Designing a minibinder against a YchJ family protein from Actinomycetes

Target sequence: MDTAAPRDDDAPCPCGRGGSFGALTFARCCGRWTGPGAPPAPDAESLMRSRYSAYVRGDGTHVTATWDPLTRPGDLDLDGGPQWLGLQVLDAGDDGVEQGHAAAHVEFVATYRGADGRVHRMHERSRFTRRGERWFYVDGDVT

Starting binder: SKEEIIKELKEELKEVEELIDYYYKKMEEAKHFFADIQKYEKKLAPLYKRKRYLEEKIKELENQ

This is the structural model for those sequences.
């Protein structure tokens, strides 16, 4: 039983996405696309946000399941990682068709507290492809 | 002796600091997406814990 990180789906979504009346809860945001039986995320941005939330929550199953099989690393262990502090999406868009699959990008900044106690910033332009009805993360360019 | 213990602790501190620098270099060479940050920060965490311990112990012994 994990009592240190309650799975309170009514907490604000880690990804920080807002709705008409303030911050969305996890259940009404990234949680819609996460877990057994969840429908496909509707676009690459929603998929990317759900992957960020999975890193925050330690949900390696979701991270692995949403990674393109051709680029996915062999082993993934989310125990003992950094404290993720925030996410800001800068841009998202369609990139046409690449190698027979719809392609998209999401550009974002994420911040985290490192082992040195300092706040660090990561900027990435991530690439996604759609296979069937589902979007998958492929890789990205980090600056 | 106390001086010899301090010397040994400082030598270990230097080795820990070199490993910390190594992992930051690896992070600069990686793509810096979530998985790489997760991977290398996990390696850095015990090193920073050890570094803080060594720094505190050396300070204590030098102030006796």
């Amino acid at each position: 039983m994990d009592t240190a990180a309650p799975r309170d789906d009514d907490a604000p979504c880690p990804c920080g996405r807002g709705g008409s009346f303030g911050a969305l809860t996890f259940a009404r945001c990234c949680g819609r696309w996460t877990g057994p039986g969840a429908p496909p995320a509707p676009d690459a941005e929603s998929l990317m946000r759900s992957r960020y939330s999975a890193y925050v929550r330690g949900d390696g199953t979701h991270v692995t399941a949403t990674w393109d099989p051709l680029t996915r690393p062999g082993d993934l262990d989310l125990d003992g990682g950094p404290q993720w502090l925030g996410l800001q999406v800068l841009d998202a868009g369609d990139d046409g068709v690449e190698q027979g699959h719809a392609a998209a990008h999401v550009e974002f900044v994420a911040t985290y507290r490192g082992a040195d106690g300092r706040v660090h910033r990561m900027h990435e332009r991530s690439r996604f492809t759609r296979r069937g009805e589902r979007w998958f993360y492929v890789d990205g360019d980090v600056t | 002796s106390k001086e010899e213990i301090i010397k040994e602790l400082k030598e270990e501190l230097k080795e820990v600091e070199e490993l910390i620098d190594y992992y930051y270099k690896k992070m600069e060479e990686a793509k810096h997406f979530f998985a790489d940050i997760q991977k290398y920060e996990k390696k850095l965490a015990p090193l920073y814990k050890r570094k803080r311990y060594l720094e505190e112990k050396i300070k204590e012994l030098e102030n006796q």

All structures and binding effects described here were computed, and none was measured.

The first step made p.Lys42Pro/p.Leu44Val in the binder's second helix. Lys42 had formed a salt bridge with target Asp77 and a hydrogen bond to the Asp79 backbone, while Leu44 grazed target Ala115. The pair was predicted to destabilize the complex greatly relative to the parent sequence, the best design so far. Val44 met Ala115, but Pro42 kept only a contact with target Gly80. Proline lacks both charge and a backbone NH, so it may have strained the helix besides losing these bonds.

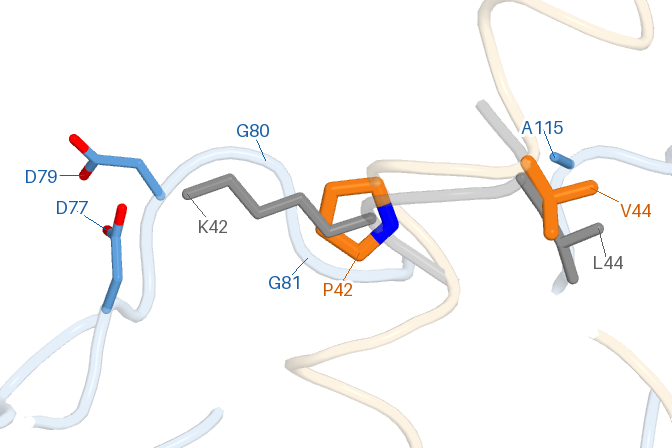
p.Lys42Pro/p.Leu44Val near target Asp77, Asp79 and Ala115, with old side chains gray, new ones orange and target residues blue. In every panel, a dashed line is a polar contact in that particular model; the text follows the consensus of the predictions, so the two can differ.

Next came p.Phe34Met/p.Leu44Ile. Phe34 had occupied a target pocket lined by Tyr52, Tyr55, Trp84, Phe108, Ala110 and Met122. Predicted stability was about the same, so the parent sequence stayed. Met34 reached all of that lining except Ala110, and Ile44 rested against target Ala115.

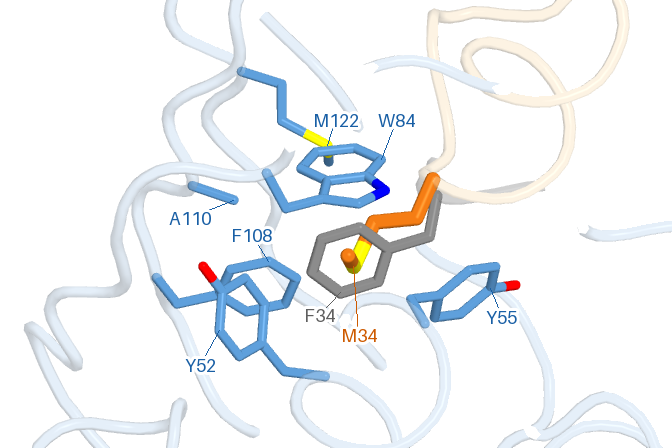
p.Phe34Met among target Tyr52, Tyr55, Trp84 and Phe108.

In p.His32Arg/p.Phe34Val, the pocket residue changed along with a loop histidine that had brushed target Glu124. This was predicted to destabilize the complex. Arg32 met target Val142, while Val34 lost Tyr52 and Ala110, suggesting that valine was too short for the pocket.

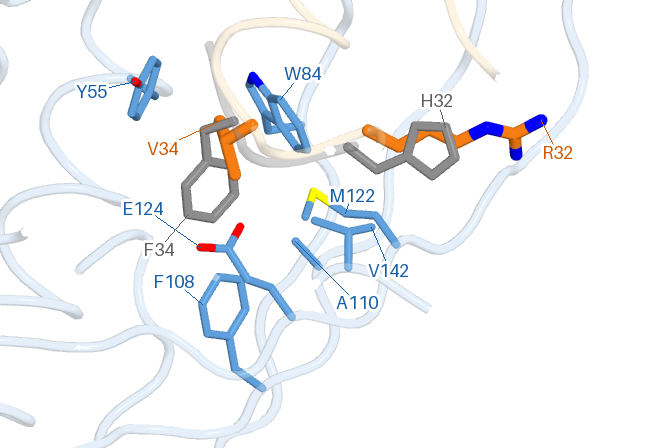
p.His32Arg/p.Phe34Val with target Tyr55, Trp84, Glu124 and Val142.

The step p.Tyr24Phe/p.Glu41Val replaced two hydrogen-bonding residues. Tyr24, in the first helix, had bonded to target Asp116. Glu41 had bonded to the target's Ala115 backbone and lain along Pro82, Tyr112 and Gly114. A large destabilization was predicted. Both bonds vanished, and Val41 reached only target Gly81 and Pro82. Either loss could have contributed.

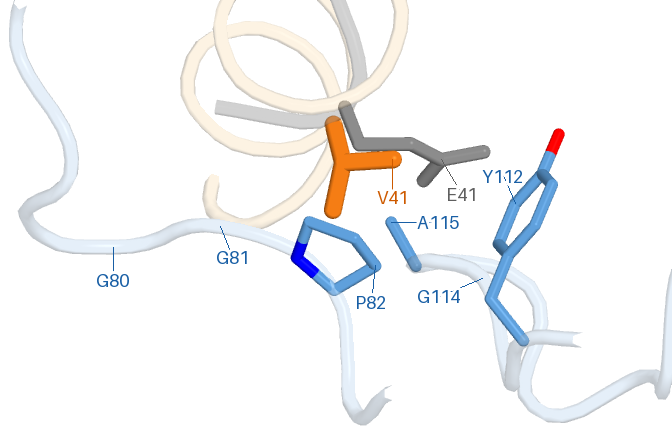
p.Glu41Val beside target Pro82, Tyr112 and Ala115.

The pocket change p.Phe34Met was then tested alone. It was predicted to stabilize the complex and was carried forward. Methionine again touched everything phenylalanine had except target Ala110, so extra contacts did not explain the gain. Its flexible chain may have fitted the aromatic walls more comfortably, a benefit that Ile44 had perhaps masked earlier.

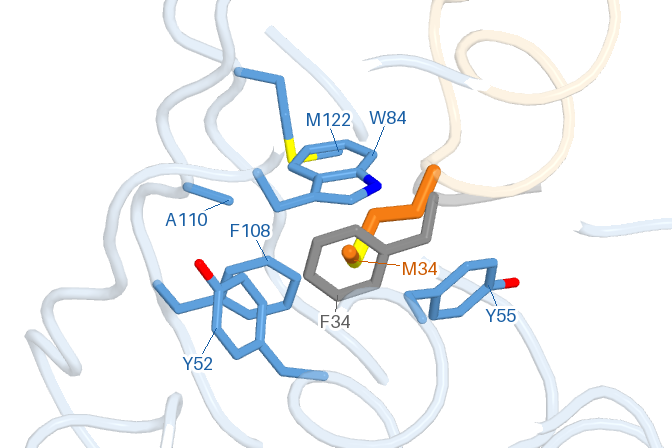
p.Phe34Met with target Tyr52, Tyr55, Trp84, Phe108 and Met122.

With p.Glu41Asn, a shorter, neutral residue replaced the glutamate spanning target Pro82, Tyr112, Gly114 and Ala115. The prediction was a less stable complex. Asn41 hydrogen-bonded to the target backbone at Gly80, Gly81 and Ala115, yet lost Tyr112 and Gly114. Additional hydrogen bonds apparently could not replace glutamate's reach or charge.

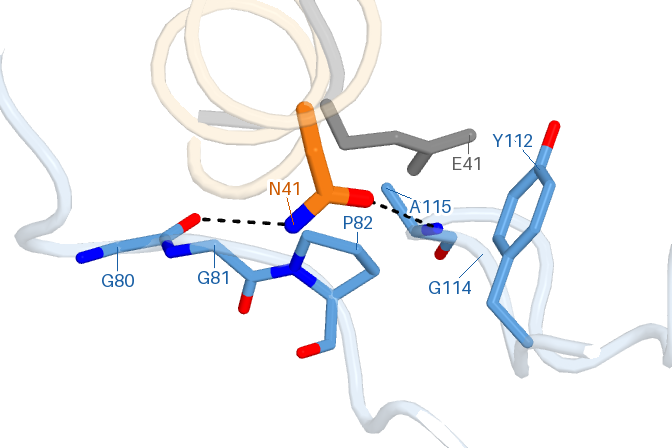
p.Glu41Asn near target Gly80, Gly81, Tyr112 and Ala115.

The changes p.Lys42Arg/p.Arg52Trp altered the salt-bridge partner of target Asp77 and an arginine that skimmed target Ala115. They left predicted stability essentially unchanged and were dropped. Arg42 preserved the bridge and bonded to the target's Asp79 backbone, while Trp52 met Asp116. Either positive side chain seemed to suit this acidic loop.

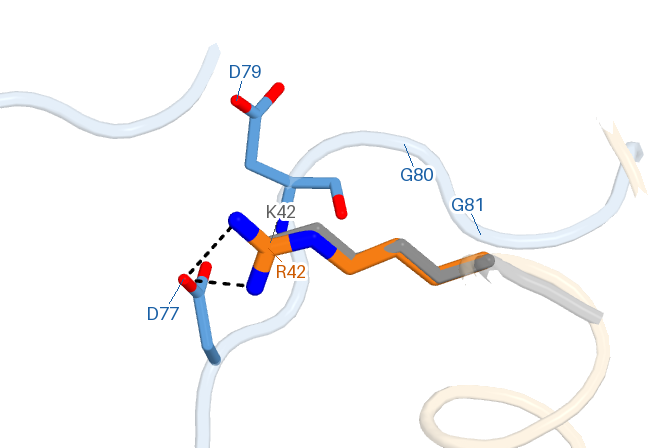
p.Lys42Arg beside target Asp77, Asp79 and Gly80.

Then p.Met34Phe/p.Tyr48Arg restored the original pocket residue and replaced a tyrosine lying against target Ala115 and Asp116. Together they were predicted to destabilize the complex sharply. Phe34 regained target Ala110 but lost Met122, and Arg48 kept the tyrosine's partners. Undoing the methionine probably accounted for part of the drop, but the contacts did not explain its size.

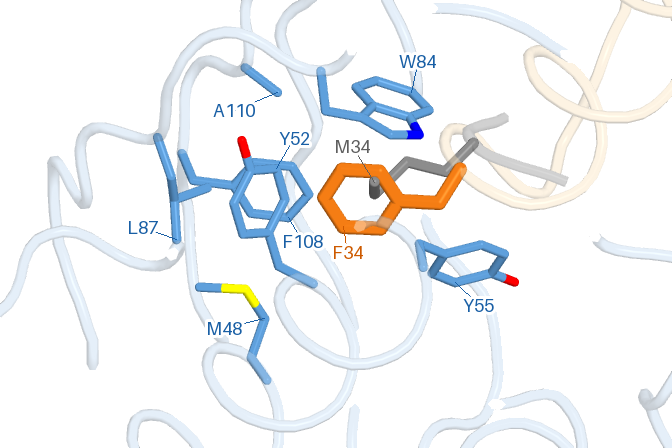
p.Met34Phe among target Tyr52, Tyr55, Trp84 and Ala110.

At the start of the second helix, p.His32Arg/p.Phe33Pro replaced a histidine with no lasting target contact and a phenylalanine touching target Glu124 and Val142. The pair was predicted to stabilize the complex and joined the parent sequence. Arg32 lay against target Trp67, and Pro33 against Met122, Glu124, Gly140 and Val142. Binder Lys31 gained a backbone hydrogen bond with target Gly140 and a salt bridge with Asp141. Proline is well tolerated in a helix's first turn and may have positioned the preceding loop, although neither change was tested alone.

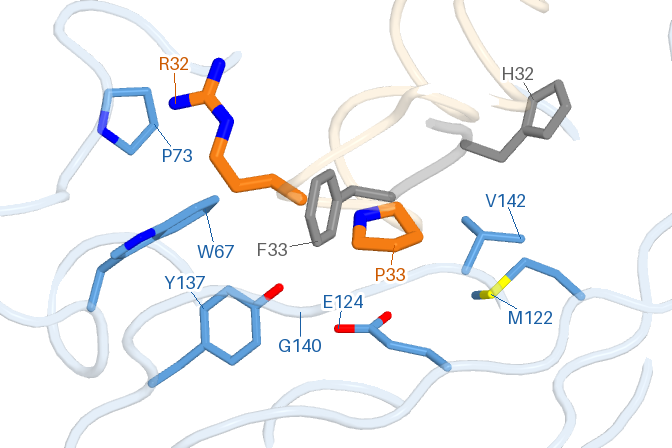
p.His32Arg/p.Phe33Pro with target Trp67, Met122, Glu124 and Gly140.

Two alanines changed in p.Ala30Ser/p.Ala45Lys. Ala30 had lightly touched target Gly140, Asp141 and Val142, and Ala45 had grazed Ala115. The predicted effect was stabilizing, and both changes were kept. Ser30 remained peripheral, whereas Lys45 leaned on Ala115 and hydrogen-bonded to the target backbone at Gly80 and Gly81. Lysine's amine suits exposed backbone carbonyls, but its share of the gain could not be separated from serine's.

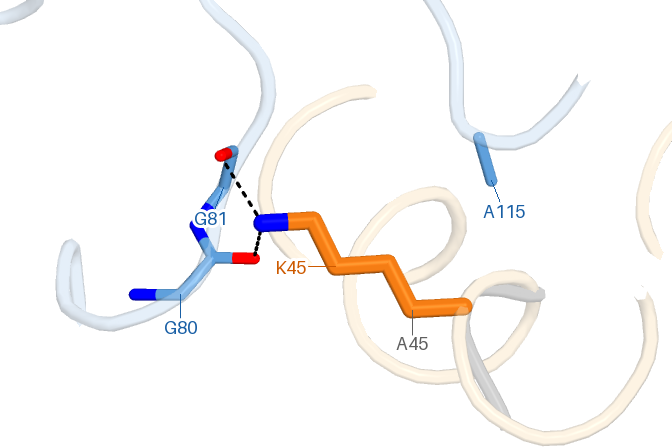
p.Ala45Lys beside target Gly80, Gly81 and Ala115.

The step p.Met34Gln/p.Lys45Val changed that glycine-binding lysine and the methionine touching target Tyr52, Tyr55, Trp84 and Phe108. No clear shift in stability was predicted, and the parent sequence stood. Gln34 contacted target Tyr55, Trp84 and Met122, while Val45 lost the glycine bonds. The pocket apparently tolerated a polar chain shaped like methionine, and the lysine's bonds looked dispensable in this combination.

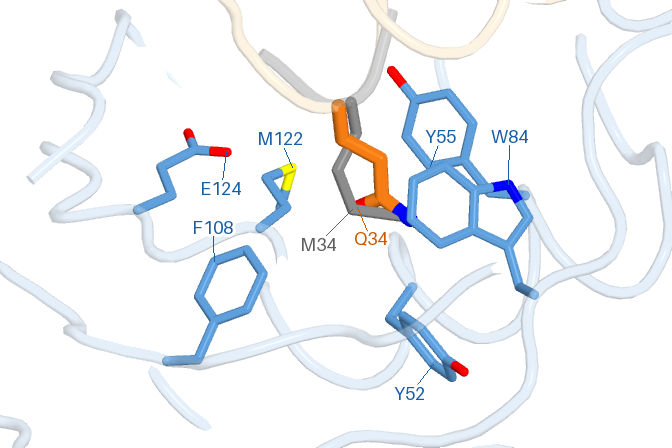
p.Met34Gln among target Tyr55, Trp84, Phe108 and Met122.

In p.Arg32Asn/p.Tyr48Trp, the outgoing arginine had touched target Trp67, and the tyrosine Ala115 and Asp116. The complex was predicted to be about as stable as before, so neither change was retained. Both replacements kept those partners, suggesting that position 32 did not require a charge and position 48 accepted another aromatic ring.

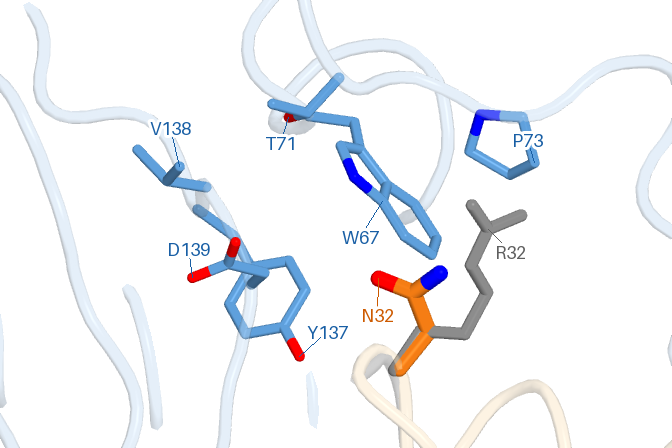
p.Arg32Asn near target Trp67, Pro73 and Tyr137.

Next, p.Glu28Asn/p.Lys45Arg exchanged a first-helix residue skimming target Val142 and the lysine bonded to target Gly80 and Gly81. Predicted stability hardly moved, leaving the parent sequence in place. Asn28 stayed marginal, and Arg45 supplied equivalent hydrogen bonds, though it lost contact with target Ala115.

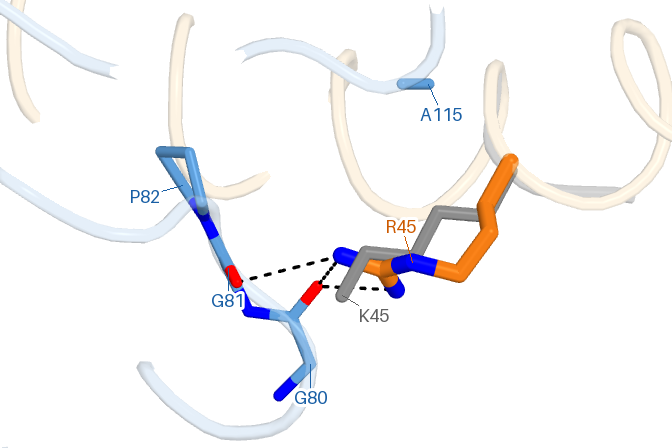
p.Lys45Arg beside target Gly80, Gly81 and Ala115.

The pair p.Glu41Ile/p.Leu44Lys replaced the glutamate reaching target Tyr112 and the Ala115 backbone, plus the leucine grazing Ala115. It was predicted to destabilize the complex. Lys44 remained at the fringe. Ile41 touched target Gly81, Pro82, Gly114 and Ala115 but lost Tyr112 and the hydrogen bond, the likelier source of the penalty.

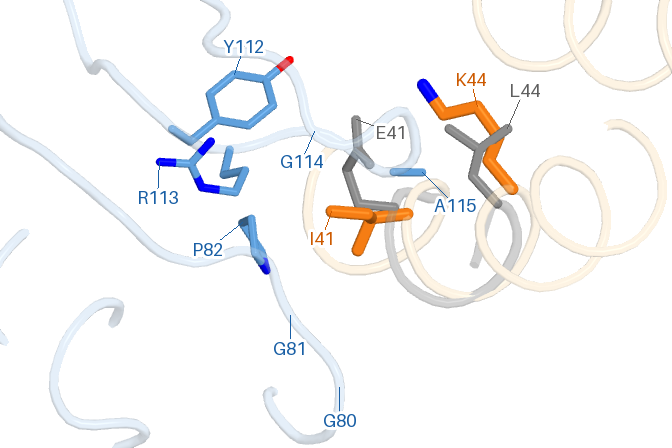
p.Glu41Ile/p.Leu44Lys near target Pro82, Tyr112, Gly114 and Ala115.

The single change p.Glu41Leu tested the same glutamate alone. Here the complex was predicted to lose stability. Leu41 contacted target Pro82, Gly114 and Ala115 without the hydrogen bond, and binder Gln38 lost its bonds to target Leu78 and Trp84. Every replacement at position 41 had lost Tyr112, pointing to a need for glutamate's length and polar tip together.

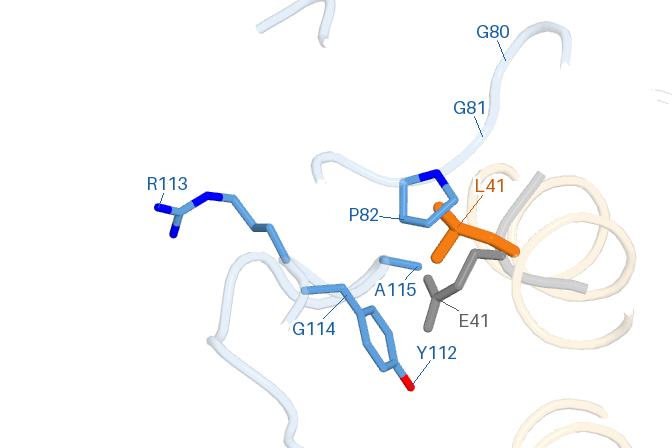
p.Glu41Leu beside target Pro82, Tyr112, Gly114 and Ala115.

Two side chains shrank in p.Ile37Val/p.Tyr48Gly. Ile37 had nestled against target Pro82, Trp84, Tyr112 and Met122, and Tyr48 against Ala115 and Asp116. Destabilization was predicted. Val37 kept only Trp84 and Tyr112, and Gly48 made no lasting contact. Reduced packing and glycine's poor helix propensity were both plausible causes.

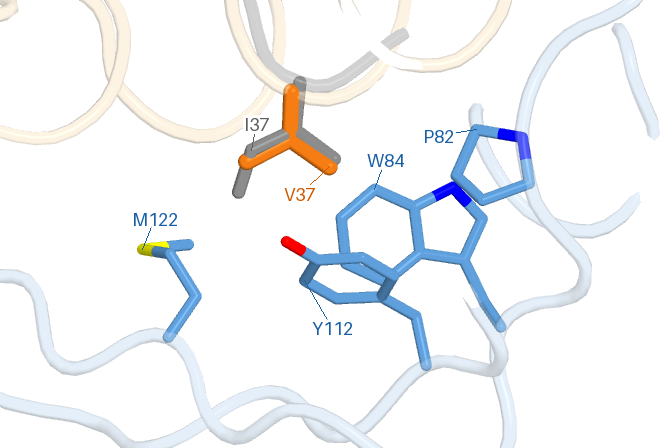
p.Ile37Val among target Pro82, Trp84, Tyr112 and Met122.

In p.Glu28Asp/p.Lys31Val, the outgoing glutamate had brushed target Val142. Lys31 had paired with target Asp141 and bonded to Gly140, but also sat near the like-charged Arg127. The predicted effect was negligible, and the parent sequence was retained. Asp28 stayed peripheral, and Val31 kept the backbone bond to Gly140. Losing the salt bridge may have been offset by relief from repulsion.

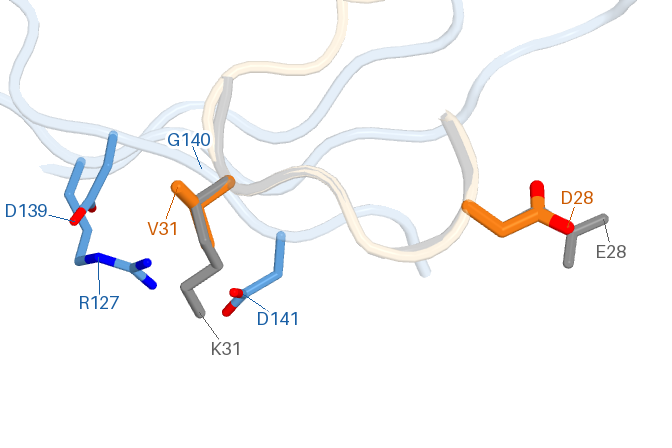
p.Glu28Asp/p.Lys31Val near target Arg127, Gly140 and Asp141.

The best design overall carried p.Ala30Ser/p.His32Arg/p.Phe33Pro/p.Phe34Met/p.Ala45Lys. It was predicted to form a far more stable complex than the starting binder, with a confidently modelled interface.

Final binder: SKEEIIKELKEELKEVEELIDYYYKKMEESKRPMADIQKYEKKLKPLYKRKRYLEEKIKELENQ

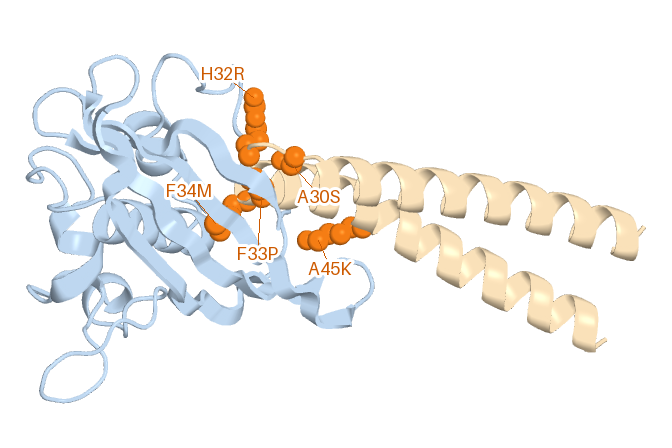
The final complex, with the target pale blue, the binder pale orange and side chains that differ from the start as orange spheres.

The predictions favored a binder that engages this target through its second helix and the preceding loop. Position 34 preferred a long, flexible side chain in the target's aromatic pocket, with methionine outperforming phenylalanine. Isoleucine at 37 covered the neighboring hydrophobic surface, and Gln38, never varied, bonded to target Leu78 and Trp84. Glutamate at 41, reaching target Tyr112 and Ala115, beat every alternative tried. Lysine or arginine at 42 suited target Asp77, and an aromatic ring at 48 suited Ala115 and Asp116. Proline at 33 accompanied a backbone bond between binder position 31 and target Gly140, while the side chains at 28, 31, 32 and 45 appeared more forgiving.

The predictions argued against shortening Glu41 or making it hydrophobic. Proline at 42, valine at 34 or 37, phenylalanine at 24, and glycine or arginine at 48 also warranted caution, although each was tested only alongside another change.